# Side-chain replacements in a nanobody against a DUF2442 protein

The starting design was a 126-residue nanobody (VHH) that could not be placed reliably on its target, a bacterial DUF2442 domain-containing protein. All structures and effects on binding described here were computed, not measured.

Target sequence: MYKIVKVEALDGYRLRVIFDDGVAGIVDLSERLFGPVFEPLKDPAYFRQVGIDEFGAVCWPNGADLAPDALHTRLRNQTTAAA

Starting nanobody: QVQLVETGGGLVQPGGSLRLSCTASGFTVGDAIMNWVRQAPGKGLEWLSGIGGSSGTTYYADSVKGRFTISRDNAKNTLYLQMNSLQPDDTAVYFCAKRKPFNPSIRDPLEALEYWGQGTQVTVSS

Co-folded model of the target and the binder:
């Protein structure tokens, strides 16, 4: 399982992340903030409370989290997509 | 009112298996980050396994990885720990615990736990 070693909230509901294997990039979450757990993240002040939990996963205080392996795949796919 | 009750402990021979259950009330197990912890005789608390909130991602301490499996049944509001290949040094009281809301100032998995069950005894002895 991949672990996140650094996370930073950016404007526009984006995260800069770095994994323990060196994979890094920016993830845009703006179209994924729906449902009871993720909708509160639309508040920019709450979104900035993102951190790395004790397991190396991206997490917010209400229990919203991102599966590390899915996020890693997302970043790899973003590097193969042309604008 | 949050309450956690562990069951399923007992006496087993080395190499045996047990399945622990933790029934929750006062909250929905599927919405919480849930953990298993044990305390061997004369030793401190050892975090064993966790299951993430919304993602359901599972996590294991190296000491139990491959032998123990955490799971949950949201319809029964119950957390499980399947323990295989048990050895005498797995003898302990096993607790389920609910994690506090995420706080970036808390980095120790044990410090992150706020509600604990009463524990269930597991004894592995020939």
């Amino acid at each position: 399982m991949y672990k996140i070693v650094k996370v930073e909230a950016l404007d526009g509901y984006r995260l800069r992340v770095i994994f323990d294997d060196g994979v890094a990039g920016i993830v845009d979450l703006s179209e994924r903030l729906f449902g009871p757990v993720f909708e509160p993240l639309k508040d920019p002040a709450y979104f900035r409370q993102v951190g790395i939990d004790e397991f190396g996963a991206v997490c917010w205080p209400n229990g919203a989290d991102l599966a590390p392996d899915a996020l890693h795949t997302r970043l790899r796919n973003q590097t193969t997509a042309a604008a | 009112q949050v309450q956690l009750v562990e069951t399923g402990g007992g006496l087993v021979q080395p190499g045996g298996s047990l399945r622990l259950s933790c029934t929750a009330s006062g909250f929905t197990v599927g919405d919480a980050i849930m953990n298993w912890v044990r305390q061997a005789p004369g030793k401190g608390l050892e975090w064993l396994s966790g299951i993430g909130g919304s993602s359901g991602t599972t996590y294991y301490a190296d000491s139990v990885k491959g032998r123990f499996t955490i799971s949950r049944d949201n319809a029964k509001n119950t957390l499980y720990l399947q323990m295989n290949s048990l050895q005498p040094d797995d003898t302990a009281v096993y607790f389920c615990a609910k994690r506090k809301p995420f706080n970036p100032s808390i980095r120790d998995p044990l410090e992150a736990l706020e509600y604990w069950g009463q524990g269930t005894q597991v004894t592995v002895s020939s």

Residues are numbered sequentially along each chain, not by an antibody convention. Each variant was made from, and compared with, the best design up to that point, called the parent.

## I33L+N35D+R99T+P109L

The combination I33L+N35D+R99T+P109L was disfavored by the calculation. It altered the binding loops CDR1 and CDR3, adding an acid and removing a base. Neither parent nor variant had a dependable placement, so contacts could not explain the result.

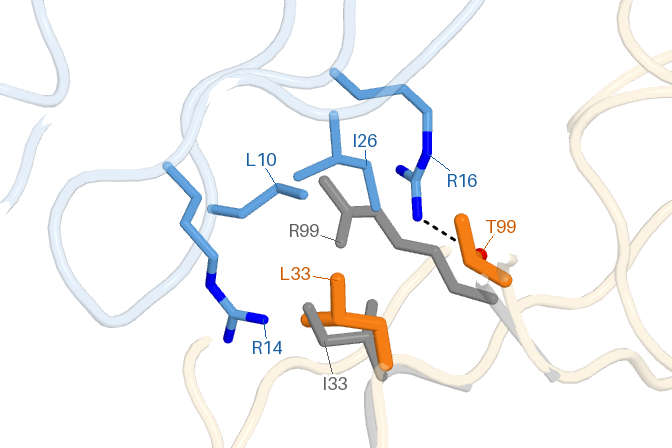
R99T and I33L near target Leu10, Arg14, Arg16 and Ile26, with the parent laid onto the variant's pose, old side chains gray, new ones orange and target residues blue. Only one of the repeated predictions is pictured each time, with dashes for its possible hydrogen bonds; the text counts only contacts that most of the models share.

## F102T

Replacing Phe102 of CDR3 with threonine made no appreciable difference. With either the aromatic ring or the small polar side chain, the nanobody's position remained uncertain, and the parent was kept.

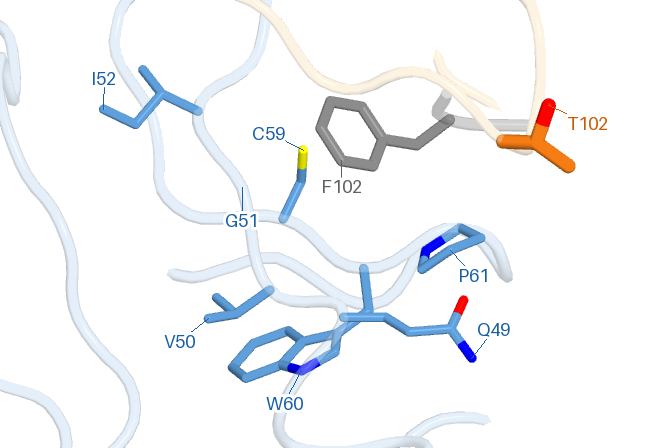
F102T beside target Gln49 to Ile52 and Cys59 to Pro61.

## Y59I

The calculation disfavored Y59I. This CDR2 replacement exchanged a ring and its hydroxyl for a branched aliphatic group, but without a reliable pose no particular contact could be blamed.

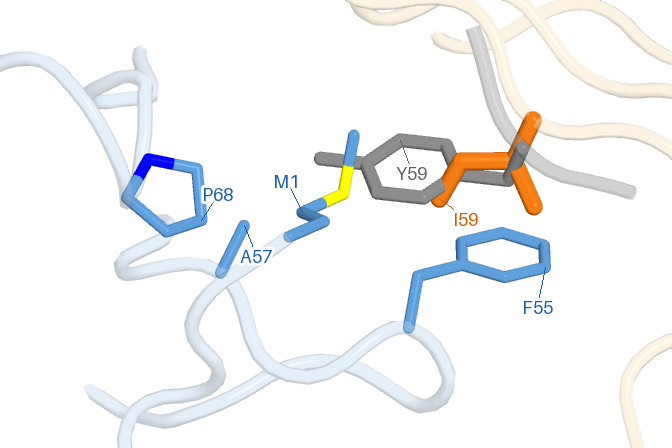
Y59I with target Met1, Phe55, Ala57 and Pro68.

## E114D

E114D was about level with the parent and was not retained. It shortened a CDR3 side chain while preserving its charge, and the binding geometry stayed unresolved.

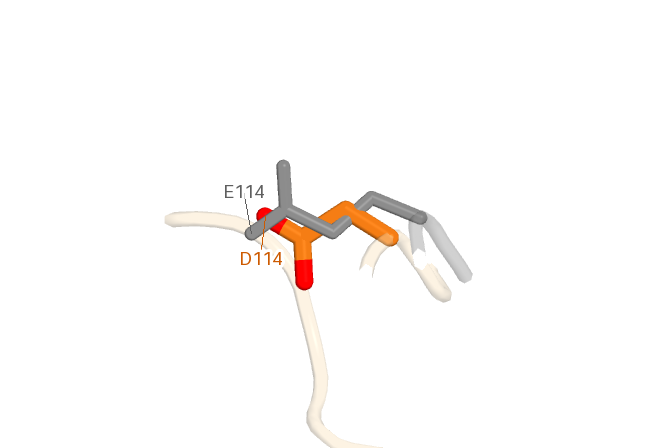
E114D, with no target residue near enough to draw.

## F102W

With F102W the modelled interface improved, and the variant became the parent. A defined pose emerged, in which Trp102 lay against target Val50, Gly51, Ile52, Asp53, Cys59 and Pro61 and hydrogen-bonded to the backbone of Ile52. An indole offers a broader face than phenylalanine and adds an NH donor, which probably suited this patch of strand and loop.

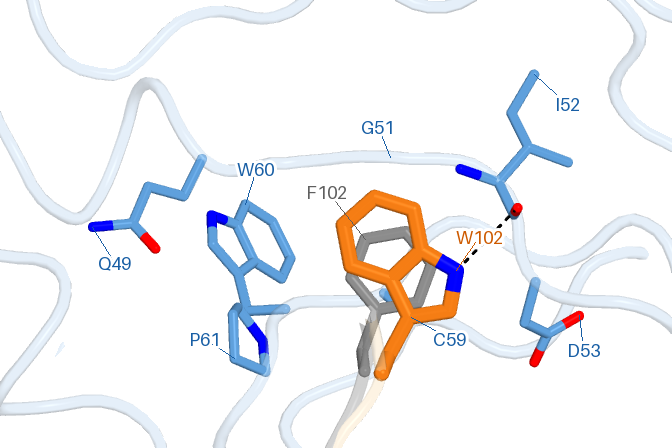
F102W among target Gly51 to Asp53 and Cys59 to Pro61.

## G53A

G53A left the prediction essentially unchanged and was set aside. In CDR2, Gly53 had made a backbone hydrogen bond to target Asp65, whereas Ala53 rested on target Gly63. That new contact may have been offset by losses: binder Ser54 gave up its backbone bond to Gly63, and binder Thr57 and Arg99 stopped packing against target Met1 and Glu54, respectively.

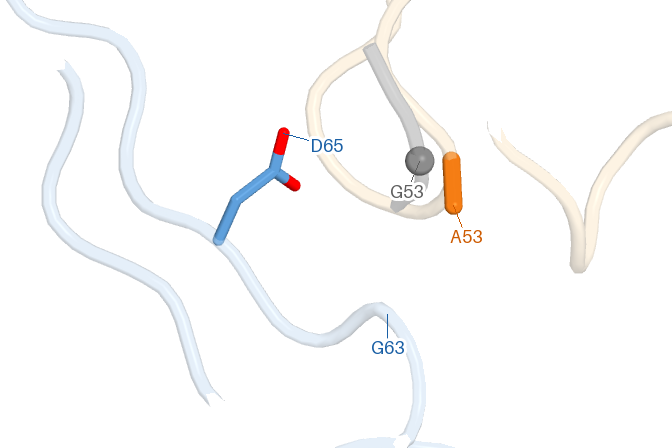
G53A next to target Gly63 and Asp65.

## D31T+I33N+G53A+S54G

The calculation favored D31T+I33N+G53A+S54G, and all four replacements were carried forward. Binder Asp31 had only grazed the target, but Thr31 packed against target Pro36 and Val37, a nonpolar patch plausibly better matched by a methyl group than by a carboxylate. Binder Asn33, like the isoleucine before it, made only glancing contact.

In CDR2, Ala53 met target Gly63, and Gly54 kept a backbone hydrogen bond to target Asp65 while losing the serine's other bonds. Binder Trp102 gained a backbone bond with target Pro61, and binder Arg99 lost its packing against target Glu54. No single replacement could be credited, although G53A alone had been neutral.

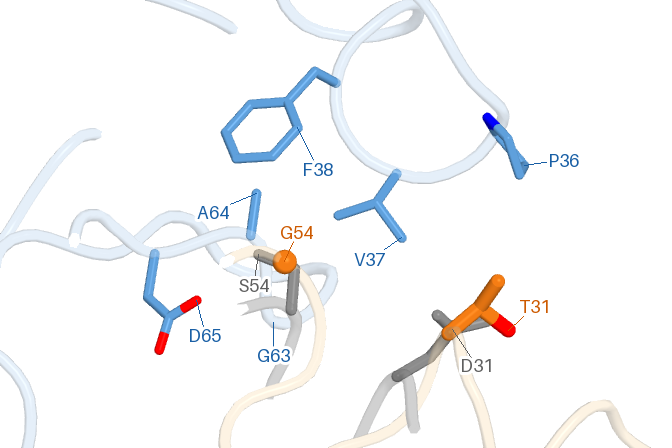
S54G and D31T with target Pro36 to Phe38 and Gly63 to Asp65.

## P109M

The modelled interface deteriorated with P109M. Pro109 of CDR3 had lain against target Glu54 and Phe55, whereas methionine reached only Phe55. Losing the proline ring may also have loosened the loop.

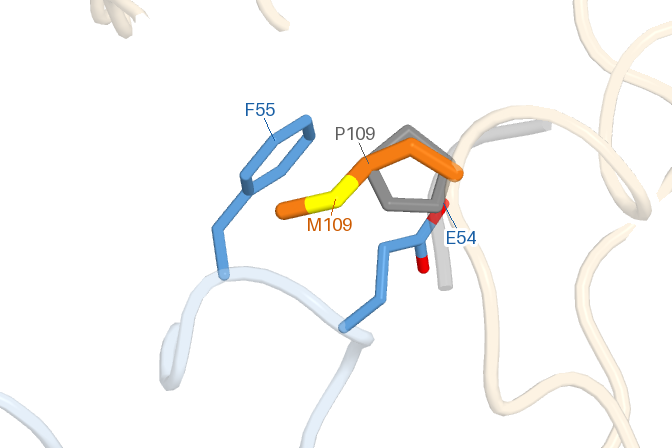
P109M beside target Glu54 and Phe55.

## G52S

G52S improved the modelled interface greatly and gave the next parent. Binder Gly52 had scarcely reached target Asp65, but Ser52 hydrogen-bonded to it. Binder Gly54 also gained a backbone bond with target Gly63, although binder Ser55 lost its packing against Asp65. A small hydroxyl is a good partner for a carboxylate, and here it probably helped to seat CDR2.

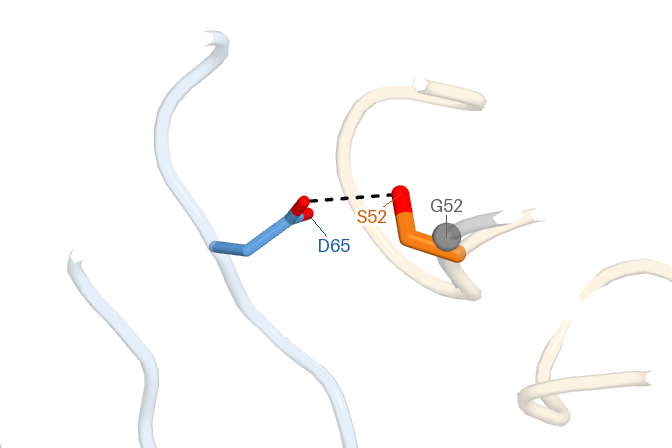
G52S with target Asp65.

## S52G+W102G+S105F+P109I

The variant S52G+W102G+S105F+P109I was strongly disfavored. It no longer had a reliable pose. The replacements removed the serine that bonded to target Asp65, the broadly packed indole and the proline beside target Glu54 and Phe55; binder Ser105 had made no lasting contact. Several losses probably contributed, but their shares could not be separated.

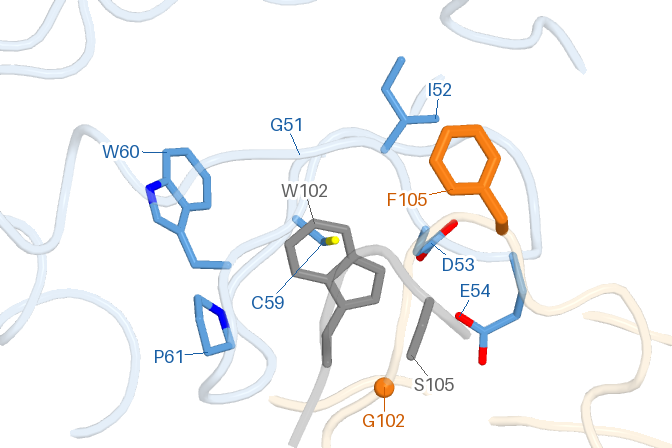
W102G and S105F near target Gly51 to Glu54 and Cys59 to Pro61, with the variant laid onto the parent's pose.

## T57S+P101R+W102Y+P109I

With T57S+P101R+W102Y+P109I the modelled interface deteriorated sharply. Binder Tyr102 kept much of the tryptophan's footprint and bonded to the backbone of target Ile52, but lost target Trp60 and the backbone bond with Pro61. Binder Ser57 lacked the threonine's packing against target Met1, and binder Ile106 left target Glu54. Packing by binder Arg101 against Pro61, and by Ile109 against the proline's former partners, evidently did not compensate. The cause could not be narrowed to one replacement.

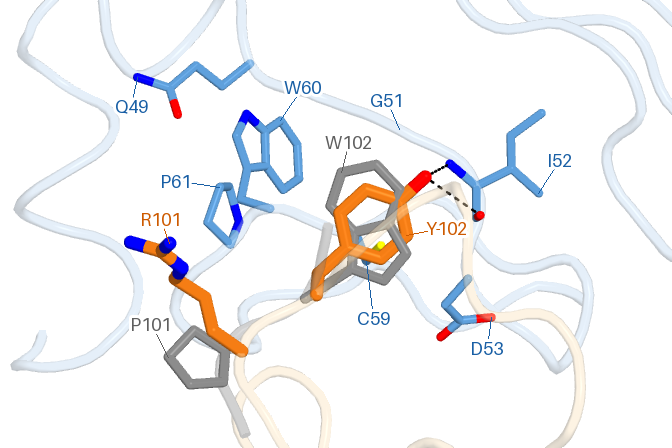
W102Y and P101R with target Gly51 to Asp53 and Cys59 to Pro61.

## E111K

The calculation was indifferent to E111K, and the parent stood. Neither glutamate nor lysine at this CDR3 position touched the target consistently, which probably explains why a charge reversal was tolerated.

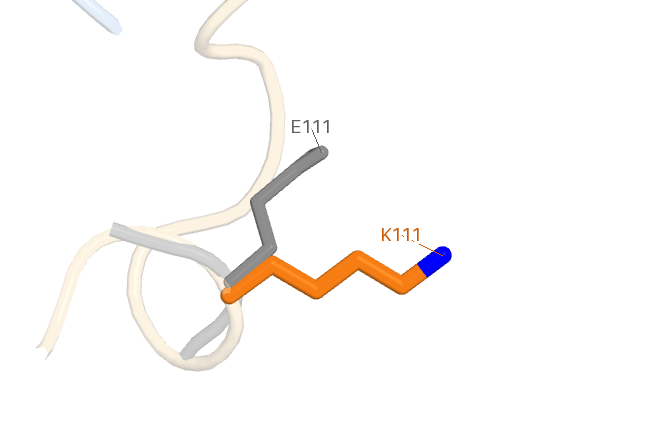
E111K, with no target residue within drawing range.

## G54A

G54A was disfavored by the calculation. Binder Ala54 preserved the backbone hydrogen bonds to target Gly63 and Asp65 and added packing against target Phe38 and Ala64, so the contacts did not explain the decline. Perhaps this part of the loop preferred a conformation more accessible to glycine.

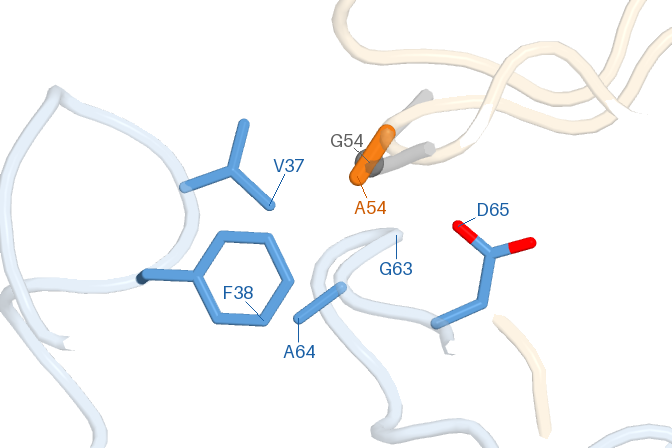
G54A beside target Val37, Phe38 and Gly63 to Asp65.

## W102S

W102S caused a large deterioration in the modelled interface. Serine could not span the surface that the indole had covered, from target Gly51 to Asp53 and Cys59 to Pro61, and the nanobody's placement became uncertain. This single replacement supported the view that Trp102 anchored the pose.

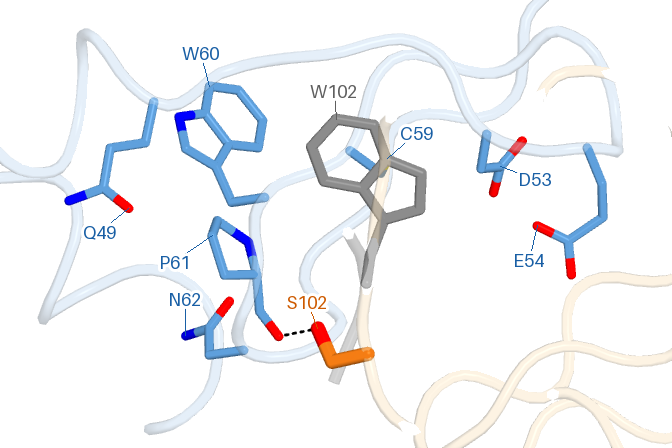
W102S near target Gln49, Asp53, Glu54 and Cys59 to Asn62.

## T31D+A53G+G54A+P101R

The calculation disfavored T31D+A53G+G54A+P101R. Restoring binder Asp31 and Gly53 removed their positions' packing against target Pro36, Val37 and Gly63. Binder Ala54 met target Phe38 and Ala64 but lacked the glycine's backbone bonds, while binder Arg101 leaned on target Pro61. Because G54A alone was also disfavored, the decline could not be assigned to the reversions.

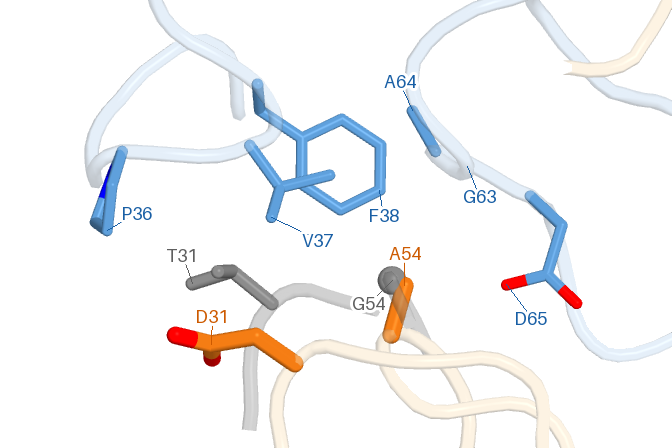
G54A and T31D with target Pro36 to Phe38 and Gly63 to Asp65.

## R99N

R99N was heavily disfavored. In the parent, binder Arg99 formed a salt bridge with target Glu54; the shorter, neutral asparagine made a hydrogen bond instead, and the pose shifted. Binder Asn33 gained contacts with target Glu54 and Phe55, as did binder Arg107 with target Ile52, but binder Thr31 and Ala53 lost their packing. Arginine's charge and reach probably helped hold the nanobody in register.

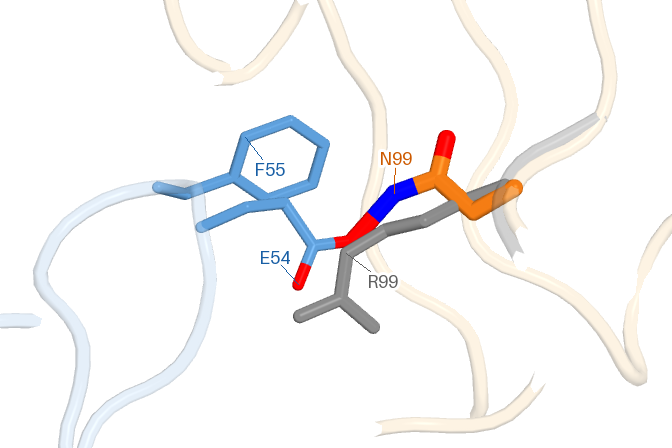
R99N beside target Glu54 and Phe55, with the parent laid onto the variant's pose.

## S55T

S55T had little net effect and was not adopted. Like serine, binder Thr55 hydrogen-bonded to target Asp65 through both backbone and side chain, which may explain the tolerance. Its packing moved from target Ala67 to Asp65 and Leu66, while binder Thr31 lost target Pro36 and binder Gly54 lost its bond to Asp65.

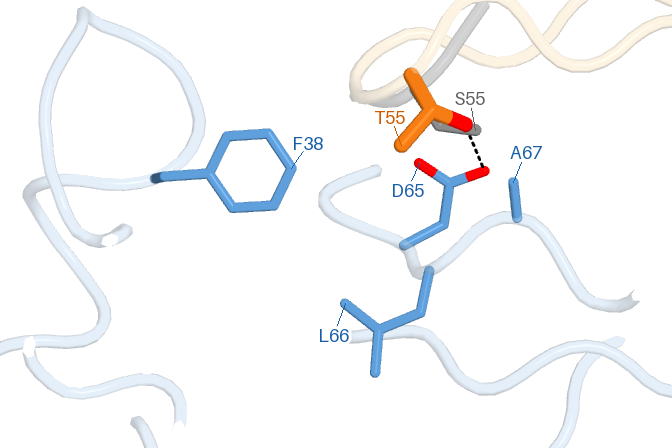
S55T with target Phe38, Asp65, Leu66 and Ala67.

## I106K

The modelled interface deteriorated severely with I106K. Binder Ile106 had packed against target Glu54, and although lysine might seem a natural partner for that acid, the variant had no dependable pose. Glutamate also has a nonpolar stem, which a branched hydrocarbon may have fitted better than a flexible, charged chain.

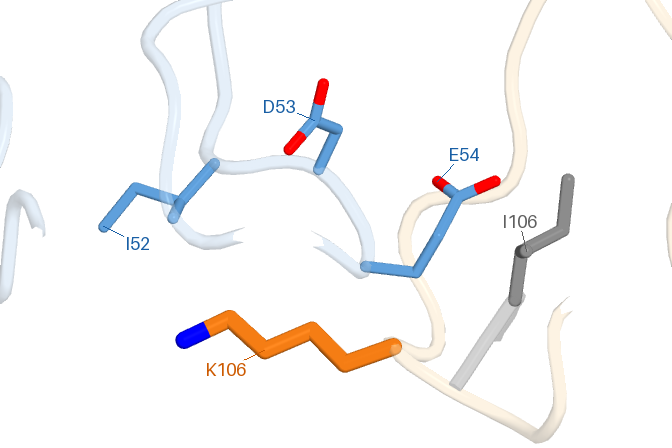
I106K near target Ile52, Asp53 and Glu54, with the variant laid onto the parent's pose.

## P109Y

P109Y was disfavored by the calculation. Tyrosine maintained contact with target Glu54 and Phe55, but binder Ile106 lost its packing against Glu54. As with methionine, a larger residue lacking proline's backbone constraint may have disturbed CDR3.

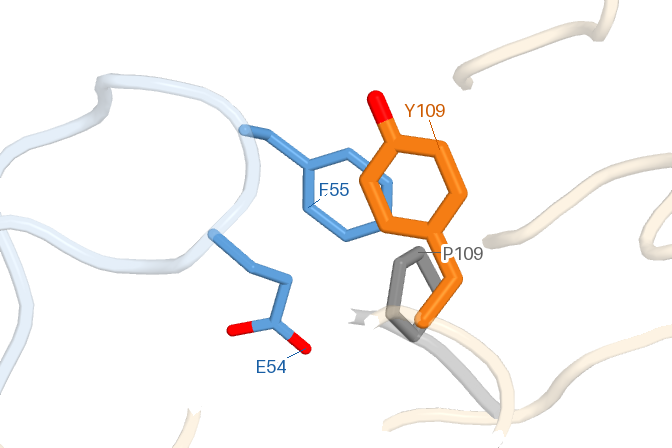
P109Y beside target Glu54 and Phe55.

## The resulting design

The best design overall was D31T+I33N+G52S+G53A+S54G+F102W. The calculation strongly favored it over the starting nanobody, and its interface was predicted with confidence.

Final sequence: QVQLVETGGGLVQPGGSLRLSCTASGFTVGTANMNWVRQAPGKGLEWLSGISAGSGTTYYADSVKGRFTISRDNAKNTLYLQMNSLQPDDTAVYFCAKRKPWNPSIRDPLEALEYWGQGTQVTVSS

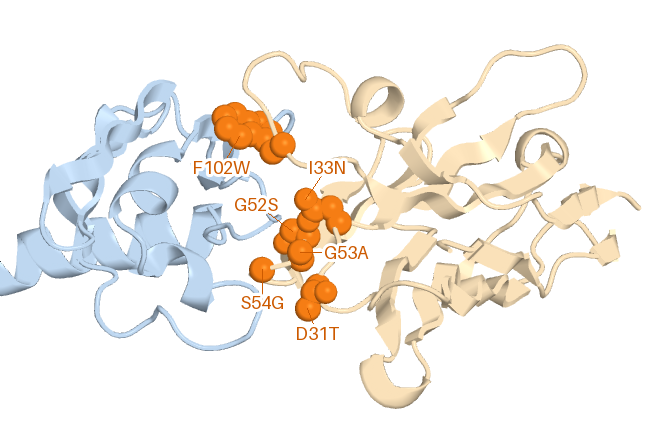
The final complex, with the target pale blue, the binder pale orange and side chains that differ from the start shown as orange spheres.

## What the target wants from a binder

In CDR3, the predictions favored tryptophan at 102, spread across target Gly51 to Asp53 and Cys59 to Pro61. They also favored surrounding target Glu54 with a long cation, Arg99, and the nonpolar Ile106 and Pro109. Target Phe55 was covered by binder Pro109, Tyr59 and framework Trp47, and target Met1 by binder Thr57 and Tyr59.

In CDR2, the preference was for small residues facing target Gly63 to Asp65: serine at 52, glycine at 54 and a hydroxyl-bearing serine or threonine at 55. Binder Ala53 and the CDR1 residue Thr31 added packing, though neither was shown to help alone.

The predictions argued against shrinking Trp102, trading Arg99 for a short neutral residue, placing lysine at 106, or enlarging Gly54 or Pro109, even where the larger side chain kept or added contacts.